# Shaping a Minibinder for the Bordetella pertussis Serotype 2 Fimbrial Subunit

The binder covers a groove between β-strands, together with the flanking loops, on the serotype 2 fimbrial subunit of Bordetella pertussis. The 77-residue starting design lays one strand in this groove and rests two helices alongside.

Target sequence: DDGTIVITGTITDTTCVIEDPSGPNHTKVVQLPKISKNALKANGDQAGRTPFIIKLKDCPSSLGNGVKAYFEPGPTTDYSTGDLRAYKMVYATNPQTQLSNITAATEAQGVQVRISNLNDSKITMGANEATQQAAGFDPEVQTGGTSRTVTMRYLASYVKKNGDVEASAITTYVGFSVVYP

Starting design: SKKEEALQSVVNYLYAQANFAGKKRIVFKSGNGDYEEDKKFGKKLLKEVKETYKKRPFLPEEEYEEKIKQLEELLKQ

Predicted structure:
């Protein structure tokens, strides 16, 4: 035999409710500002840092400290950079394909989207939960009872990659899970 | 403005829900620039969201109809 991969995990019955992103799918848009391509000159330059939150409510009073997001690998993950590929916002003649398949669009040149902690340290897309480096957040008392809320706060930004940045509207996405202590 | 904020809110909600039924995602989208560009995007999105819903319902029907009505009203400017 060439080897064995052992897969283990734990499923908790934690009962927090995702308040933000709202809606039945818990998906939201973080709108990045319009920036000049001249803000992204050298590889690694960042611009348009935009805070976003993931908020939980109705958490049990026993919930421990250090609740965090895990930003899941997926079709937008650039494993070589640890950032998210950005795609031009174009609508083809088949809108269902365009709406349901953002990554079918042409990838934007010279730019990706980075997710960071509030202290500007990188959260590595494509890394596993233990190495991704997302910051944890502690529960707070929820108004009206003994339940707790957790507000996780992160940043998104444009980040310059090799190649010329072209002026374009872009979109990308990342999946997430909530990681409980 | 209140109208611009309301339009962006409904547009972004429908965009997120239409693309990711049953999946938790944070979508990062560049700004459109101004209110007129937001309206142009909203009109295109309205058409595409309706076609998408026919093939793949991404919201409960009552919520979908409410959001479509909101978007249509905001686009009547």
């Amino acid at each position: 035999d060439d080897g064995t991969i052992v897969i283990t995990g734990t499923i908790t019955d934690t009962t927090c409710v995702i308040e933000d992103p709202s809606g039945p799918n818990h998906t939201k848009v973080v709108q990045l500002p319009k920036i000049s391509k001249n803000a992204l000159k050298a590889n690694g330059d960042q611009a348009g840092r935009t805070p976003f939150i993931i908020k939980l409510k109705d958490c049990p009073s026993s919930l421990g400290n250090g609740v965090k997001a895990y930003f899941e690998p997926g079709p937008t993950t650039d494993y070589s950079t640890g950032d998210l590929r950005a795609y031009k916002m174009v609508y083809a003649t088949n809108p269902q394909t365009q709406l349901s398949n953002i990554t079918a669009a042409t990838e934007a040149q010279g730019v990706q989207v980075r997710i960071s902690n509030l202290n500007d340290s990188k959260i590595t897309m494509g890394a596993n939960e233990a190495t991704q480096q997302a910051a944890g957040f502690d529960p707070e008392v929820q108004t009206g009872g003994t339940s707790r809320t957790v507000t996780m706060r992160y940043l998104a930004s444009y980040v310059k990659k090799n190649g010329d940045v072209e002026a374009s509207a872009i979109t990308t996405y990342v999946g997430f899970s909530v990681v409980y202590p | 403005s209140k109208k611009e904020e309301a339009l962006q809110s409904v547009v972004n909600y429908l965009y997120a829900q239409a693309n990711f039924a049953g999946k938790k995602r944070i979508v990062f989208k560049s700004g459109n620039g101004d209110y007129e560009e937001d309206k142009k995007f909203g009109k295109k999105l309205l058409k595409e969201v309706k076609e998408t819903y026919k093939k793949r319902p991404f919201l409960p029907e009552e919520e979908y109809e409410e959001k479509i009505k909101q978007l249509e009203e905001l686009l009547k400017q």

All structures and binding outcomes here are computed rather than measured. Each candidate carries mutations made on the incumbent, the best design so far. Residues belong to the binder unless labelled as the target's.

## Candidate 1

The mutations are N to V at position 19 and E to S at position 48. In helix 1, N19 hydrogen-bonds to the backbone of target L99 and S100. In helix 2, E48 rests against target P95 and L99.

Set against the incumbent, this variant is predicted to be an equivalent binder, and it is not kept. V19 touches target L99 without the hydrogen bonds, while S48 bonds to the backbone of target Q96, perhaps compensating.

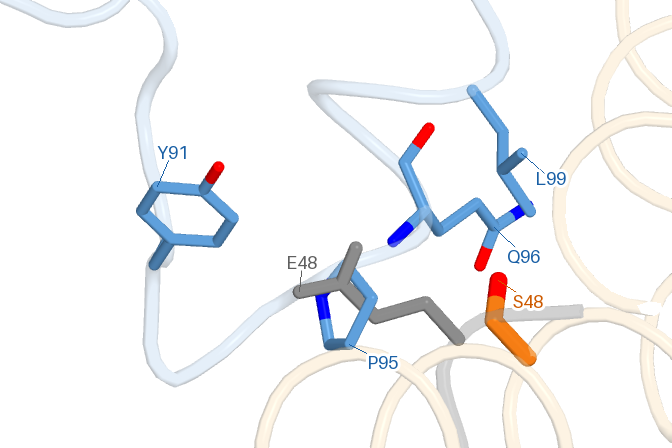
E to S at position 48, old side chain gray and new orange, with target Y91, P95, Q96 and L99 in blue. These views use one predicted model apiece and draw its polar contacts as dashes; a bond that most other predictions lack is treated as absent in the text.

## Candidate 2

N to Q at position 19 accompanies K to Y at position 29. N19 bonds to target L99 and S100, and strand residue K29 contacts target V29 and M89.

The modelled interaction loses strength against the incumbent. Y29 adds contact with target T171, but Q19 lacks the bond to target S100, so the longer amide may fit this loop less well.

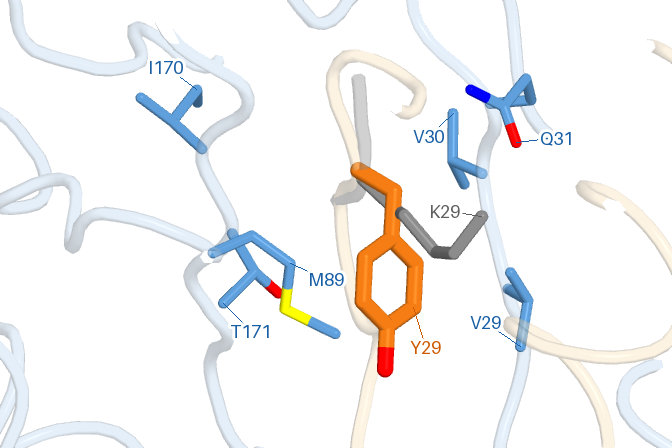
K to Y at position 29, with target V29, Q31, M89 and T171.

## Candidate 3

This candidate changes R to K at position 25, K to V at position 29, K to E at position 44 and E to K at position 61. Strand residue R25 lies against target T27, Y173, V174 and G175. K29 meets target V29 and M89, K44 meets target Y91, and E61 has no consistent partner.

Predicted affinity is diminished versus the incumbent. V29 keeps its neighbours and E44 adds target P95, but K25 no longer packs against target T27 or V174. Losing arginine's broad, flat end may contribute.

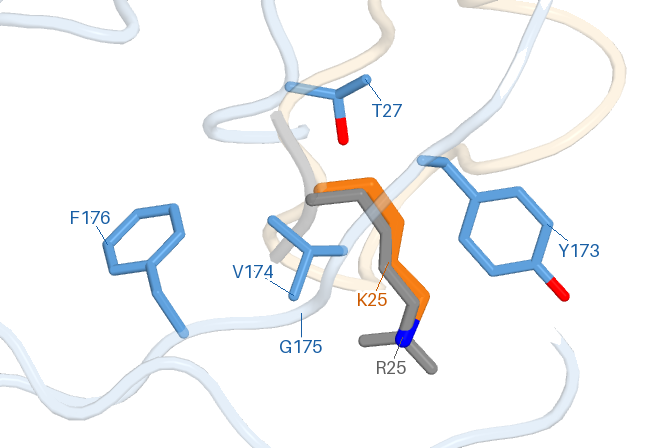
R to K at position 25, with target T27, Y173, V174 and G175.

## Candidate 4

The mutations are Y to W at position 15, Q to A at position 17, I to F at position 26 and K to I at position 44. Y15 touches target L99, Q17 bonds to target N25 and T27, and K44 meets target Y91. I26 points into the groove toward target F52, I54 and F176.

This variant is expected to be a weaker binder than the incumbent. Its placement is too uncertain to assign contacts, though F26 could be crowding the groove.

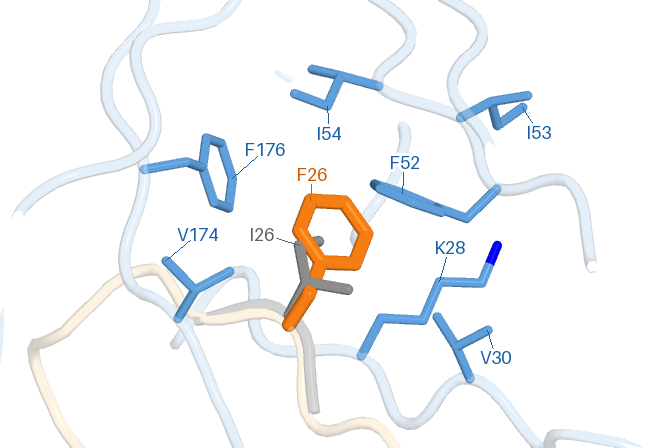
I to F at position 26, with target V30, F52, I54 and F176.

## Candidate 5

G to H at position 22 joins R to Y at position 25, V to W at position 27 and F to L at position 58. The G22 backbone bonds to target N25, which F58 grazes. R25 covers target Y173, and V27 pairs with the backbone of target K28 and V30.

The computed interaction loses a great deal of strength against the incumbent. No reliable arrangement emerges, so overcrowding by the two aromatic strand residues remains a conjecture.

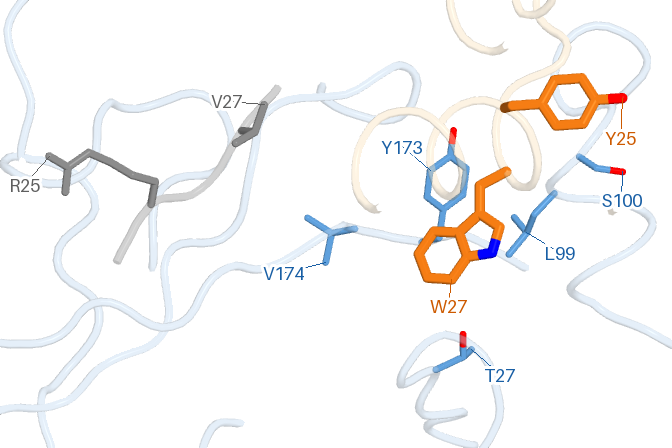
V to W at position 27 and R to Y at position 25, with the old binder overlaid on the new pose beside target T27, L99 and Y173.

## Candidate 6

The mutations are Q to M at position 17 and G to T at position 22. Both original residues hydrogen-bond to target N25, and Q17 also bonds to the backbone of target T27.

Predicted affinity falls below the incumbent's. M17 leans on target P24 and N25, while T22 only brushes target T27. Packing may be a poor substitute for hydrogen bonds here, or the binder's loop may need glycine's flexibility.

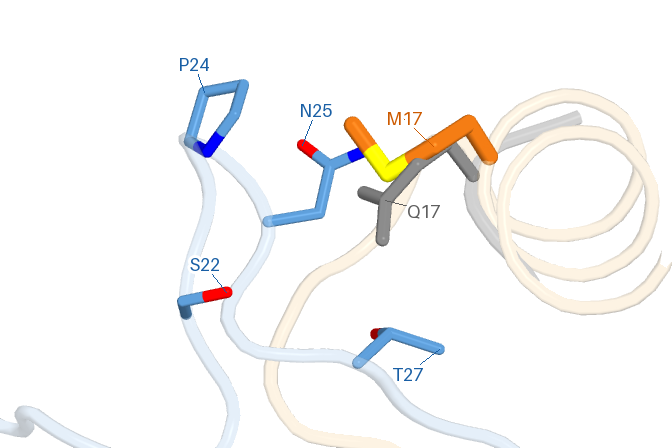
Q to M at position 17, with target P24, N25 and T27.

## Candidate 7

N to V at position 12 accompanies R to Y at position 25. In helix 1, N12 touches target V29 and bonds to target Q31. R25 lies across target T27 and Y173 through G175.

Compared with the incumbent, this variant is predicted to be a weaker binder. Its contacts cannot be assigned with confidence. Several weaker candidates now lack R25, suggesting that it matters, although none changes it alone.

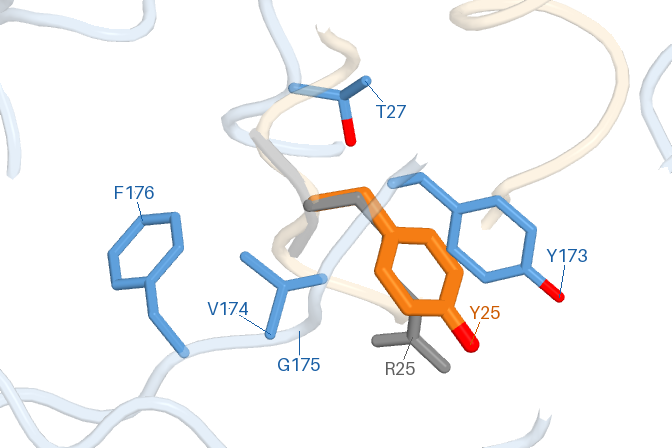
R to Y at position 25, with target T27, Y173 and G175.

## Candidate 8

This candidate changes Q to S at position 17 and K to Y at position 23. Q17 bonds to target N25 and T27, and the backbone of loop residue K23 bonds to target T27.

The modelled interaction roughly keeps the strength of the incumbent, which stays. S17 scarcely reaches target N25, but Y23 packs there and N19 adds a bond to it, possibly offsetting the loss.

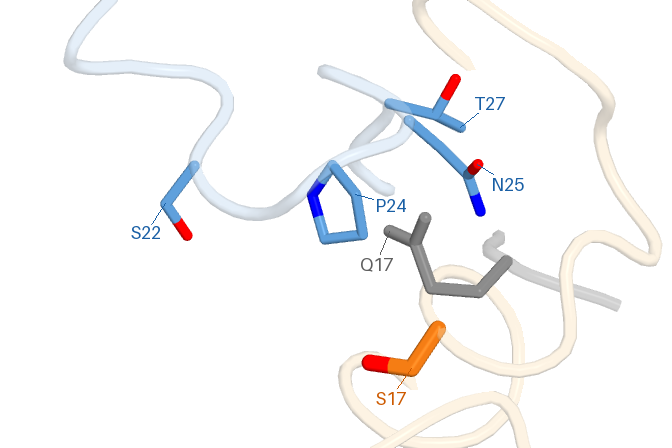
Q to S at position 17, with target P24, N25 and T27.

## Candidate 9

N to F at position 12 joins K to Y at position 29. Both original residues touch target V29, with N12 also bonding to target Q31 and K29 reaching target M89.

Predicted affinity improves, and this design becomes the incumbent. F12 covers target V29 and M89, while Y29 spreads over target V29 through Q31 and T171, bonding to target Q31. The rings plausibly bury this partly hydrophobic patch together. Y29 also appears in the weaker candidate 2, so the accompanying mutation seems to matter.

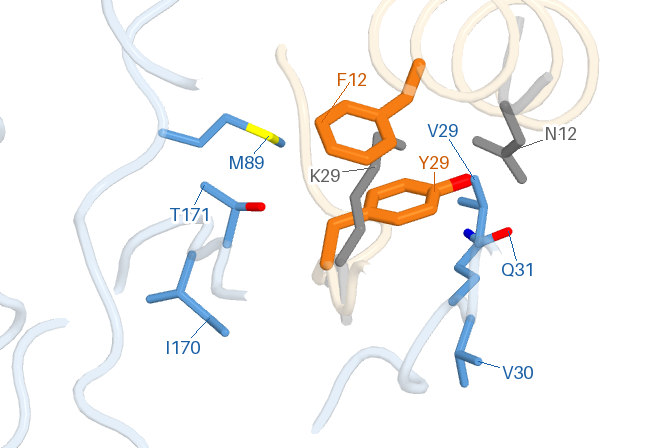
K to Y at position 29 and N to F at position 12, with target V29, Q31, M89 and T171.

## Candidate 10

The mutations are Y to L at position 15, A to L at position 18, G to L at position 31 and N to E at position 32. Y15 contacts target P95 and L99, while A18 has no lasting contact. Just beyond the strand, G31 grazes target Q31 and N32 meets target K34.

This variant is computed to be a stronger binder than the incumbent and replaces it. L15 adds target Q98, L18 reaches target P95 and Q96, and L31 meets target M89, whereas E32 makes only glancing contacts. N19 also engages the target loop more fully. Wider nonpolar coverage probably helps, though no single mutation can be credited.

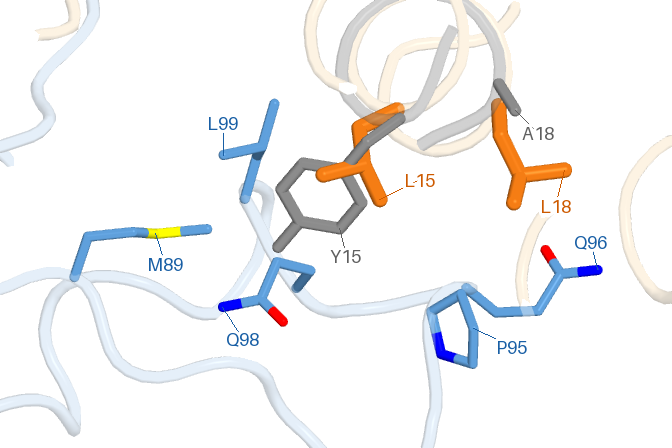
Y to L at position 15 and A to L at position 18, with target P95, Q96, Q98 and L99.

## Candidate 11

Helix 2 receives F to Y at position 41 and T to N at position 52. F41 sits against target Y91 and P95, and T52 bonds to target Q96.

The predicted interaction loses strength against the incumbent. Y41 bonds to target Q96 but leaves target Y91, and N52 disengages. Exchanging hydrogen-bond partners apparently does not repay the lost aromatic packing.

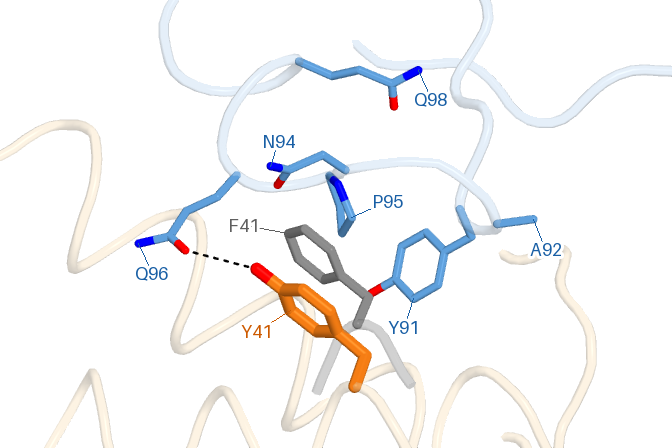
F to Y at position 41, with target Y91, P95 and Q96.

## Candidate 12

L to M at position 15 accompanies D to Y at position 38. L15 touches target P95, Q98 and L99, while D38, in helix 2, contacts and bonds to target Y91.

Expected affinity improves slightly, making this the incumbent. M15 retains target Q98 and L99. Y38 rests against target Y91, to which E32 now hydrogen-bonds. Adding an aromatic neighbour while preserving a polar partner may explain the small gain.

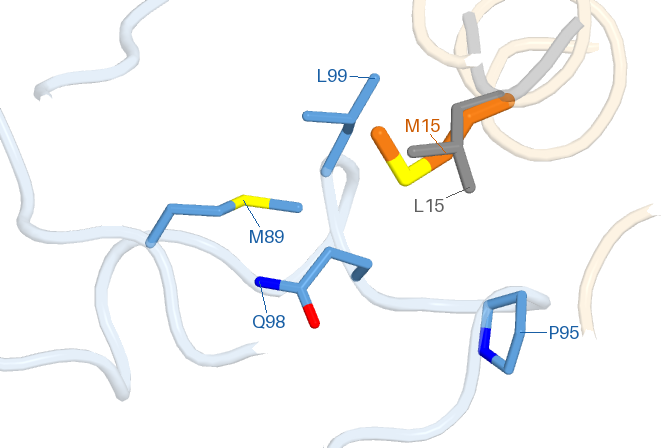
L to M at position 15, with target P95, Q98 and L99.

## Candidate 13

The mutations are K to T at position 23 and S to V at position 30. The K23 backbone bonds to target T27. Strand residue S30 bonds to the backbone of target I170 through both its own backbone and its hydroxyl.

Set against the incumbent, this variant is predicted to be a far weaker binder. T23 keeps its bond. V30 contacts target K34, A169 and I170 but lacks the hydroxyl, and F12 loses much of its packing. The branched valine may unsettle the strand's end.

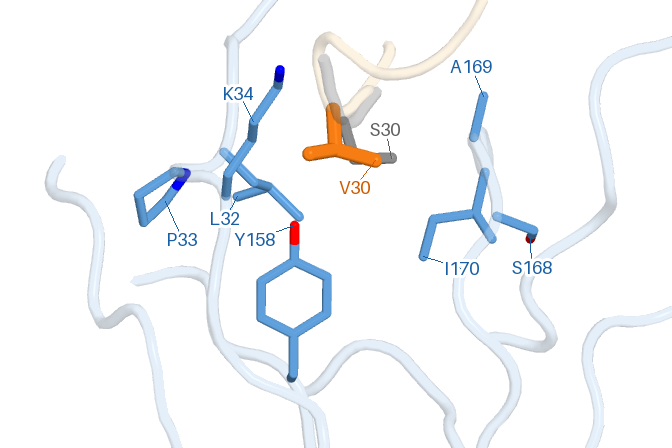
S to V at position 30, with target K34, Y158, A169 and I170.

## Candidate 14

M to T at position 15 joins L to I at position 45. M15 lies against target Q98 and L99, and L45, in helix 2, against target P95.

The modelled interaction loses strength against the incumbent. Both replacements keep their partners, so their own contacts do not explain the result. F12 separates from target V29, L99 and T171, hinting that β-branched side chains shift the helices.

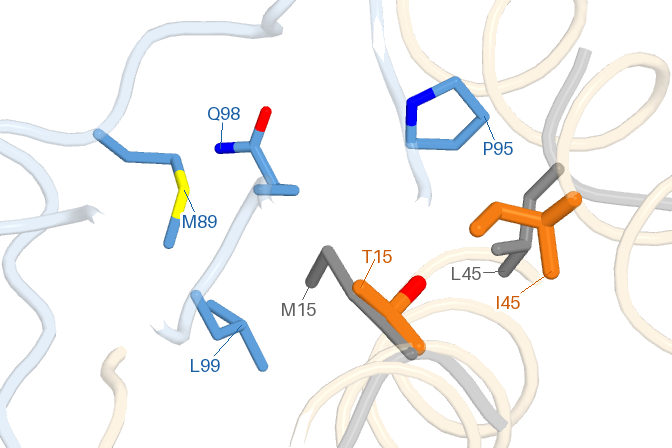
M to T at position 15 and L to I at position 45, with target P95, Q98 and L99.

## What the target wants

Candidate 12 is the best design, with predicted binding far stronger than at the start. It accumulates the mutations of candidates 9, 10 and 12.

Final design: SKKEEALQSVVFYLMAQLNFAGKKRIVFYSLEGDYEEYKKFGKKLLKEVKETYKKRPFLPEEEYEEKIKQLEELLKQ

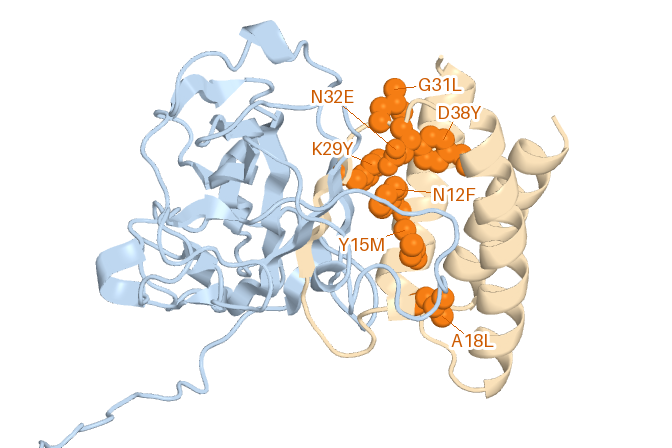
The final complex, with the target pale blue, the binder pale orange and side chains that differ from the start as orange spheres.

The predictions favor a strand whose backbone pairs with both edges of the groove, placing hydrophobic I26 and F28 among target F52, I54, L84 and I115. They also favor keeping arginine at position 25 over target Y173, and serine's small hydroxyl at position 30 beside target I170.

Outside the groove, the favored design places aromatic F12 and Y29 around target V29, nonpolar M15 and L18 along the target loop from Q96 to L99, and aromatic Y38 and F41 against target Y91. Polar Q17, N19 and T52 supply hydrogen bonds to the target's loops, although positions 17 and 19 tolerate some changes.

The predictions discourage bulky rings at positions 25 through 27, valine at 30, threonine at 15 and tyrosine at 41. Because every candidate combines mutations, each of these preferences remains an inference.